The target is the phospholipid/cholesterol/gamma-HCH transporter ATP-binding protein from Ichthyocystis.

Target sequence: MRAFSYRAIYLSGVDFFRGQTKVLSDIGFSVGAGELVAVMGHSGCGKTTLLELVSGLLFPTKGVVEICHRNLNICTTGELFGIRRQMGILFQTGALFGDLSVFDNVAFPLRELTFLPEDAVRDLTWMKLEAVGLRSAAQLFPAELSGGMARRVALARAVALDPRVLLCDEPFSGLDPVSVRTTANLIRSVTDIFRSATMVITHNIGESIRIFDRIFLLMGGSLVFDGSSEDMFSSENEMVKNFISGKFDKSPSKSVPLSDLTLAENLRIS

Starting nanobody sequence, with each chain numbered sequentially: QVQLVESGGGLVQVGGSLRLSCVVSGSIRYYLIMGWYRQAPGKRREMVADIFFFGFTIYAGSVKGRFTISRDNAKKTSYLQMNNVKPEDTGVYYCRLVYPSIYWGQGTQVTVSS

Computed backbone of the complex, before any changes:
């Protein structure tokens, strides 16, 4: 456990409604500097909504979301802008600029969001590319990259400004087990080097699991588990066991009235 | 070649103060992180404080409020000001540089006595 005094992500008592539908219920947790956590759950469980709340794109209906010790609900526009500069986001698509080289993609935040002289931009960009093992690919363009290389470039860009919060949205999607392990190890390494509070949205419970300090299991808009991977695999909680098995998607042998369906079973339908 | 030279270690009384220095040699203009780590007898090396290129600082919980990391970029030097030291602060203190390879100093002994 990497315990640091600085918590960069803090949620307490968070509810979120879309119209009359409660999407998240009583969500609370914190993520500290250098801590790497996973948020897991089936499609429709609220993972995307949680990511949007942490990134400041949505505001909670009830409760508190603090990023870098600032309550997002009461921030001025200027304060929120400053907080967002403390965030790096690795999107599922990667979203590299196809007309920019690898180097220029990673340099982009430094050039657009700082007043650094070009020699500092160049040196920092090289150092970030070296940190993800892609210095030799700096002159390539996104079309020339493998999917794994493209994710490494996107990660280097996401950490270009030394963000205190790093958010990764489904970074393992579409990867074979070896590539998942490689990507997971890189996210772990980047978190350790830059001391970010890193939150990964994923459904992958195989090759990636050992890198996480903590795992949050989100089902039906509620956190049903918060603990180590070892604790998750040894859990006596039936919802946790069913999530791990993946193969136990079958309905009970007896019918369950629609009024009694759990949110977790509703998520499995989709 | 990059070398890190620590100085300022020694014996200090409980509640006292000590200032460690780390000078970076070589042709480095920019770095990602400078920091201080320590290793107590029988324990693993642990982070004490880091200072990032953009000035953000992080402290271990056990030293927050008592220790301060700072730097002088013109002298290529980082400092660790240790105030109100405790017996559990005893250990070997290592300077660390990330560029992006990790470089370590040789370490300097700090001993807190009652």
């Amino acid at each position: 456990m990497r315990a640091f005094s600085y918590r960069a992500i803090y949620l307490s008592g968070v509810d979120f409604f879309r119209g009359q539908t409660k999407v998240l219920s009583d969500i609370g947790f914190s993520v500290g500097a250098g801590e790497l956590v996973a948020v897991m759950g089936h499609s429709g469980c609220g993972k995307t909504t949680l990511l949007e709340l942490v990134s400041g794109l949505l505001f909670p209906t009830k409760g508190v979301v603090e990023i870098c010790h600032r309550n997002l609900n009461i921030c001025t526009t200027g304060e929120l802008f400053g907080i967002r500069r403390q965030m790096g986001i690795l999107f599922q698509t990667g979203a590299l600029f196809g007309d920019l080289s690898v180097f220029d993609n990673v340099a982009f935040p430094l050039r657009e969001l700082t007043f650094l002289p070009e020699d500092a931009v160049r040196d920092l960009t090289w150092m970030k590319l070296e940190a993800v093992g892609l210095r030799s690919a700096a002159q390539l363009f996104p079309a020339e990259l493998s999917g794994g290389m493209a994710r490494r470039v996107a990660l280097a860009r996401a950490v270009a400004l030394d963000p205190r919060v790093l958010l990764c949205d489904e970074p393992f999607s579409g990867l074979d087990p070896v590539s998942v392990r490689t990507t997971a190890n890189l996210i772990r390494s980047v978190t350790d080097i830059f001391r970010s509070a890193t939150m990964v949205i994923t459904h992958n419970i195989g090759e990636s699991i050992r890198i996480f300090d903590r795992i949050f299991l989100l089902m039906g808009g509620s956190l049903v588990f918060d603990g180590s991977s070892e604790d998750m695999f040894s859990s006596e909680n039936e919802m946790v066991k069913n999530f791990i098995s993946g193969k136990f998607d079958k309905s009970p042998s007896k019918s369950v009235p629609l009024s009694d369906l759990t949110l977790a079973e509703n998520l499995r339908i989709s | 070649q990059v070398q890190l030279v620590e100085s300022g270690g020694g014996l200090v009384q409980v509640g006292g103060s000590l200032r460690l220095s780390c000078v970076v040699s070589g042709s480095i203009r920019y770095y990602l992180i400078m920091g201080w780590y320590r290793q107590a007898p029988g324990k693993r090396r642990e982070m004490v404080a880091d200072i990032f290129f953009f000035g953000f600082t992080i402290y271990a919980g056990s030293v927050k409020g008592r220790f301060t990391i700072s730097r002088d970029n013109a002298k290529k030097t980082s400092y660790l000001q240790m105030n109100n030291v405790k017996p559990e602060d005893t250990g070997v203190y290592y300077c660390r540089l990330v560029y992006p390879s990790i470089y370590w100093g040789q370490g300097t002994q700090v001993t807190v006595s009652s």

All structures and binding changes described here are computer predictions, not laboratory measurements.

## Trial 1: R96F

The replacement R96F, in the binder's CDR3, ranks far lower than the parent sequence (the best design so far, here the starting one). Binder R96 lies near target R195, so removing one of these positive charges might be expected to help. Yet the variant has no reliable pose on the target. The contacts do not explain why, and R96 stays.

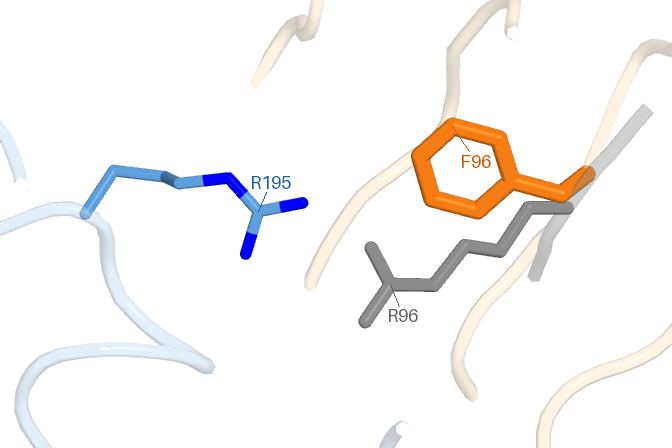
Binder R96F beside target R195, with the old side chain gray, the new one orange and the target blue. Only one of the repeated predictions is pictured each time, with dashes for its possible hydrogen bonds; the text counts only contacts that most of the models share.

## Trial 2: P100V

With P100V, also in CDR3, computed binding goes down sharply. The binder's proline rests against target M127, E130 and A131, whereas the valine variant cannot be placed with confidence. Valine is also nonpolar, but its branching next to the backbone may suit this loop poorly. The replacement is dropped.

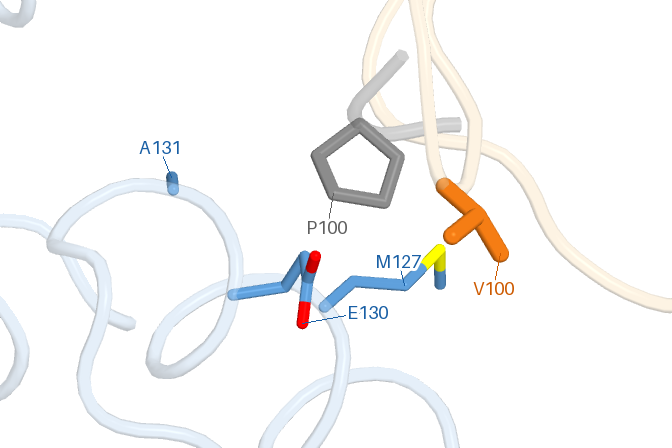
Binder P100V laid onto the parent's pose, with target M127, E130 and A131.

## Trial 3: R29Y, L32D, F52Y and P100R

Together, R29Y, L32D, F52Y and P100R are predicted to destabilize the complex severely. In CDR1, binder R29 forms a salt bridge with target D119, and binder L32 nestles against target M127, K128 and F194. In CDR2, binder F52 lies against target D162, F194 and R195.

Tyrosine cannot keep the salt bridge, and aspartate brings charge into largely nonpolar surroundings. Both are plausible costs, but no dependable pose emerges and the four effects cannot be separated. None of the replacements is kept.

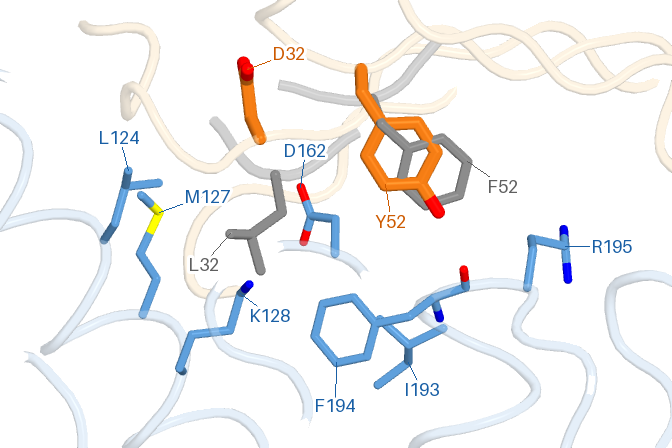
Binder F52Y and L32D laid onto the parent's pose, with target residues including M127, K128, D162 and F194.

## Trial 4: D50S

The CDR2 replacement D50S ranks much lower than the parent sequence. Binder D50 makes a salt bridge with target R195, which a short, neutral serine cannot reproduce. The variant's placement is uncertain, but the result suggests that this charge pair matters, and D50 is retained.

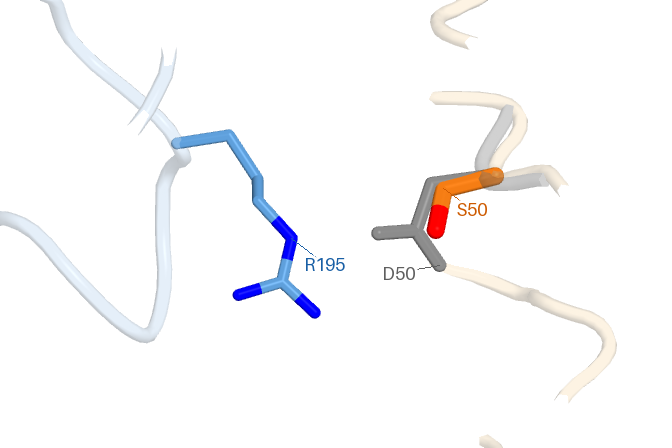
Binder D50S laid onto the parent's pose, with target R195.

## Trial 5: Y31H

Computed binding goes down steeply with Y31H in CDR1. Binder Y31 only grazes target L124 and M127, too little to explain why the histidine variant lacks a trustworthy pose. The tyrosine, which stays, may help shape the loop for its neighbours.

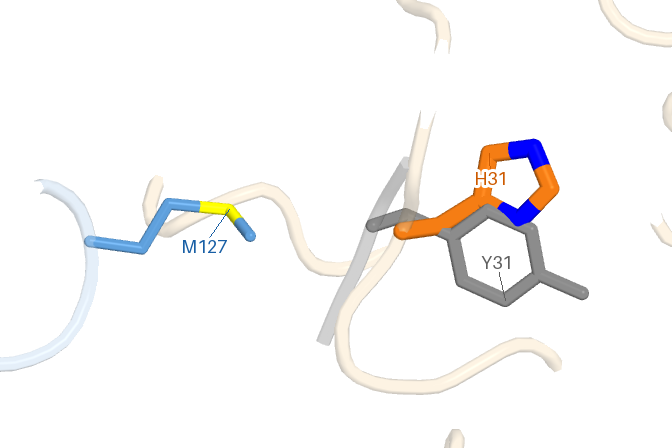
Binder Y31H near target M127.

## Trial 6: Y30F, F52E, F53E and Y99V

The combination of Y30F, F52E, F53E and Y99V ranks far lower and is discarded. In the parent sequence, binder Y30 hydrogen-bonds to target D119, binder F53 leans on target L116 and L124, and binder Y99 covers target M127.

The replacements remove a hydrogen-bonding hydroxyl, exchange two nonpolar rings for negative charges near target D162, and shrink the side chain at binder position 99. Any of these could contribute, and there is no reliable pose to distinguish them.

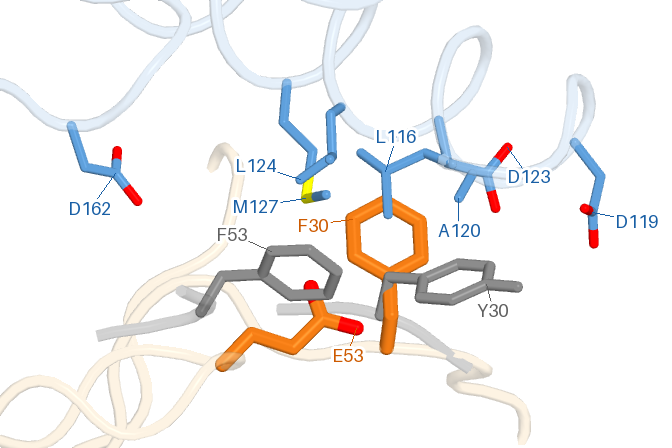
Binder Y30F and F53E laid onto the parent's pose, with target residues including L116, D119, D123 and L124.

## Trial 7: L32Y

On its own, L32Y is predicted to destabilize the complex greatly. Binder L32 fits against target M127, K128 and F194, while the tyrosine variant finds no convincing position. The site probably has little room for a larger ring with a polar tip, so leucine remains.

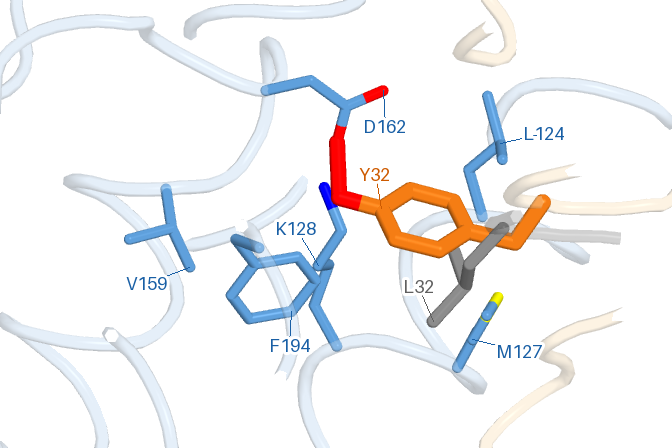
Binder L32Y among target residues including M127, K128, V159 and F194.

## Trial 8: Y30D, I33P, F53Y and P100S

With Y30D, I33P, F53Y and P100S, computed binding goes far down. Binder Y30 lies along target D119, A120 and D123, an acidic stretch likely to repel aspartate. Binder I33 touches target I193, and a proline here could distort the binder's backbone. The other two replacements add hydroxyls at mostly nonpolar contacts. Without a credible pose these remain possibilities, and the parent sequence stands.

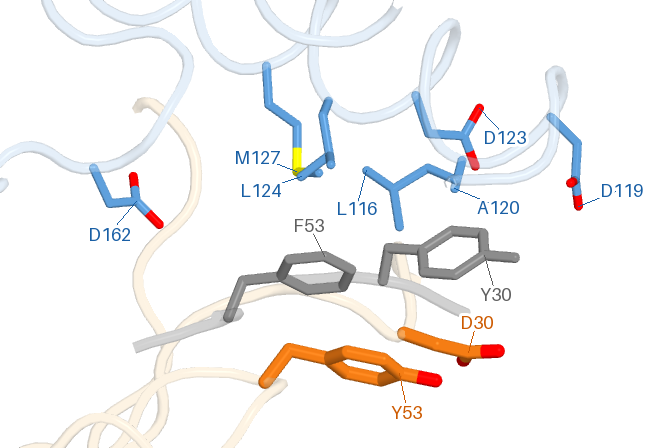
Binder Y30D and F53Y laid onto the parent's pose, with target residues including L116, D119, D123 and L124.

## Trial 9: Y59N

Y59N, in CDR2, ranks lower than the parent sequence and is not kept. Binder Y59 hydrogen-bonds to target S5 through the backbone, which asparagine could also do in principle. The variant nevertheless has no dependable placement, so this contact leaves the decline unexplained.

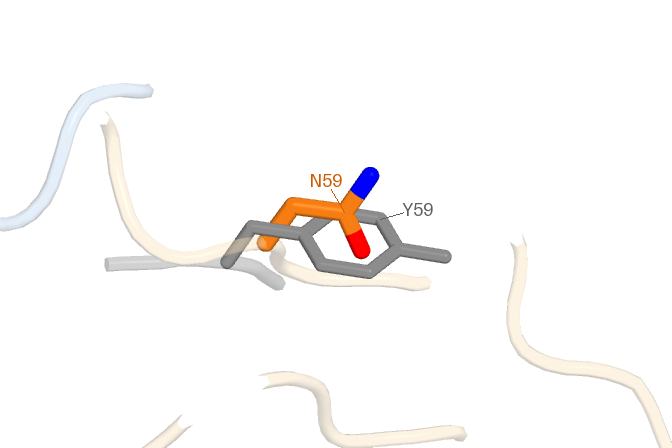
Binder Y59N, with no target residue close enough to be drawn.

## Trial 10: F53W, F54V, F56E and Y59S

The CDR2 replacements F53W, F54V, F56E and Y59S are predicted to destabilize the complex strongly. Binder F54 spreads across target L110, T114, L116, L161 and D162, while binder F56 rests on target Y6 and R164.

Valine may be too short to fill the first patch, tryptophan may crowd the adjacent leucines of the target, and glutamate gives up an aromatic surface. The pose is unresolved, so no single cause can be assigned. All four are set aside.

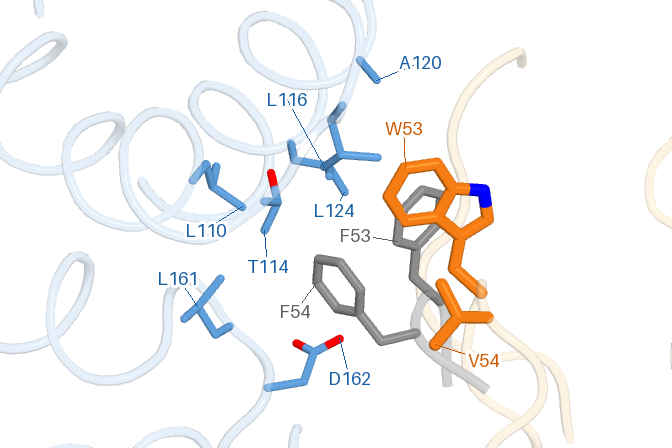
Binder F54V and F53W laid onto the parent's pose, with target residues including L110, L116, L124 and L161.

## Trial 11: R29K, Y31K, L32V and F53L

A variant carrying R29K, Y31K, L32V and F53L ranks far lower, leaving the parent sequence unchanged. Binder K29 could still pair with target D119, but the smaller side chains at binder positions 32 and 53 may fall short of target F194 and L124. Y31K also swaps a ring for a charge. The variant cannot be positioned reliably, so the share of each replacement is unknown.

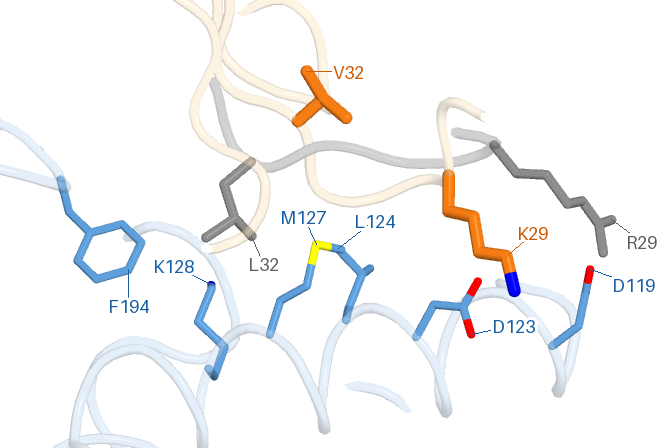
Binder L32V and R29K laid onto the parent's pose, with target residues including D119, M127, K128 and F194.

## Trial 12: F54L, F56R, V98L and P100F

With F54L, F56R, V98L and P100F, computed binding goes up substantially, and all four enter the parent sequence. Binder R56 still lies against target R164, despite their like charges, and now hydrogen-bonds to the backbone of target P163, F194 and R195. Arginine can donate hydrogen bonds to backbone carbonyls, which the side chains of phenylalanine and trial 10's glutamate cannot.

Binder F100 keeps proline's contacts with target M127 and E130, and trades target A131 for W126 and R135, a reach that valine probably lacks. Binder L54 covers a smaller patch, target L116 and L161, while binder L98 only brushes target I193, as valine does.

Some contacts disappear: binder F52 with target R195, binder F53 with target L116, and binder Y59 with target S5. The new hydrogen bonds and aromatic packing may outweigh these losses, but the gain belongs to the whole set.

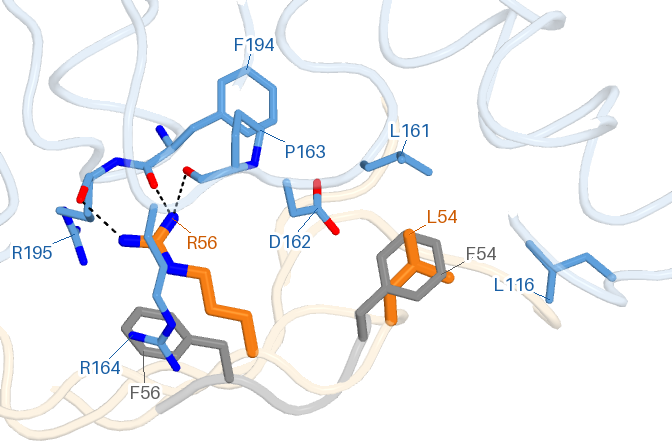
Binder F54L and F56R with target residues including L116, L161, P163, R164, F194 and R195.

## Trial 13: S101K

S101K, in CDR3, ranks higher than the updated parent sequence and is carried forward. Neither serine nor lysine makes a lasting contact with the target, so direct contacts do not explain the gain. Elsewhere, binder L32 settles back against target F194, and binder M47 meets target R195, which may reflect a small shift in how the nanobody sits.

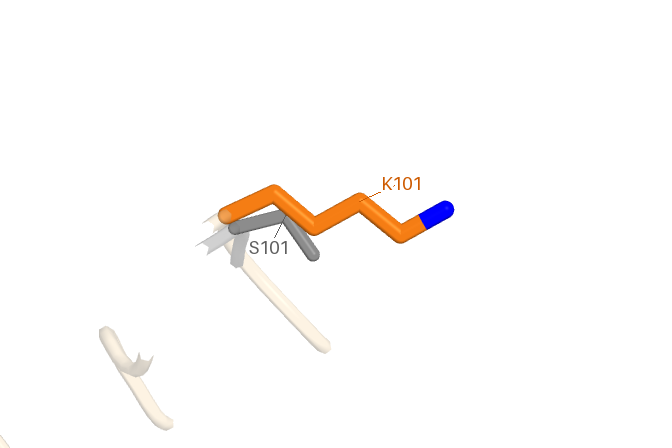
Binder S101K, with no target residue close enough to be drawn.

## Trial 14: I58D

The CDR2 replacement I58D is predicted to stabilize the complex and is kept. Binder I58 rests against target F4 and R195, whereas aspartate forms a salt bridge with target R164. Binder T57 also gains a backbone hydrogen bond to that arginine. A negative charge plausibly suits this basic patch, and may ease the repulsion between binder R56 and target R164.

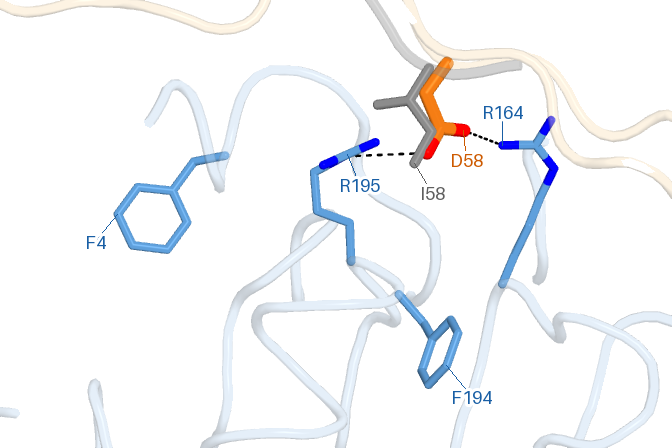
Binder I58D with target F4, R164, F194 and R195.

## What this target wants from a binder

The best design overall carries F54L, F56R, I58D, V98L, P100F and S101K. It ranks far higher than the start, and its interface is predicted with confidence.

Final sequence: QVQLVESGGGLVQVGGSLRLSCVVSGSIRYYLIMGWYRQAPGKRREMVADIFFLGRTDYAGSVKGRFTISRDNAKKTSYLQMNNVKPEDTGVYYCRLLYFKIYWGQGTQVTVSS

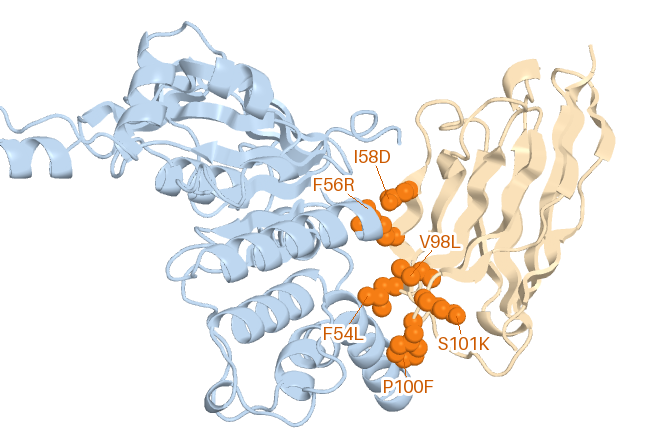
The final complex, with the target pale blue, the binder pale orange and side chains that differ from the start as orange spheres.

The predictions favor a nonpolar centre. Binder L32, F52, F53 and L54 cover target L110, L124, M127, L161 and F194. Beside them, the binder's aromatic Y99 and F100 meet target M127, with the phenylalanine extending to target W126 and R135.

Around this centre, they favor matched polar groups: binder R29 and Y30 for target D119, acidic side chains at binder positions 50 and 58 for target R195 and R164, and a long hydrogen-bond donor at binder position 56 for the target's backbone. Lysine is preferred to serine at binder position 101, while the choices at 54, 56, 98 and 100 are supported only as a group.

In the binder, the predictions argue against tyrosine at 32, serine at 50 and valine at 100, and less directly against acidic side chains at 30, 32, 52 and 53. They also favor keeping binder Y31, Y59 and R96, whose contacts alone make them look easy to replace.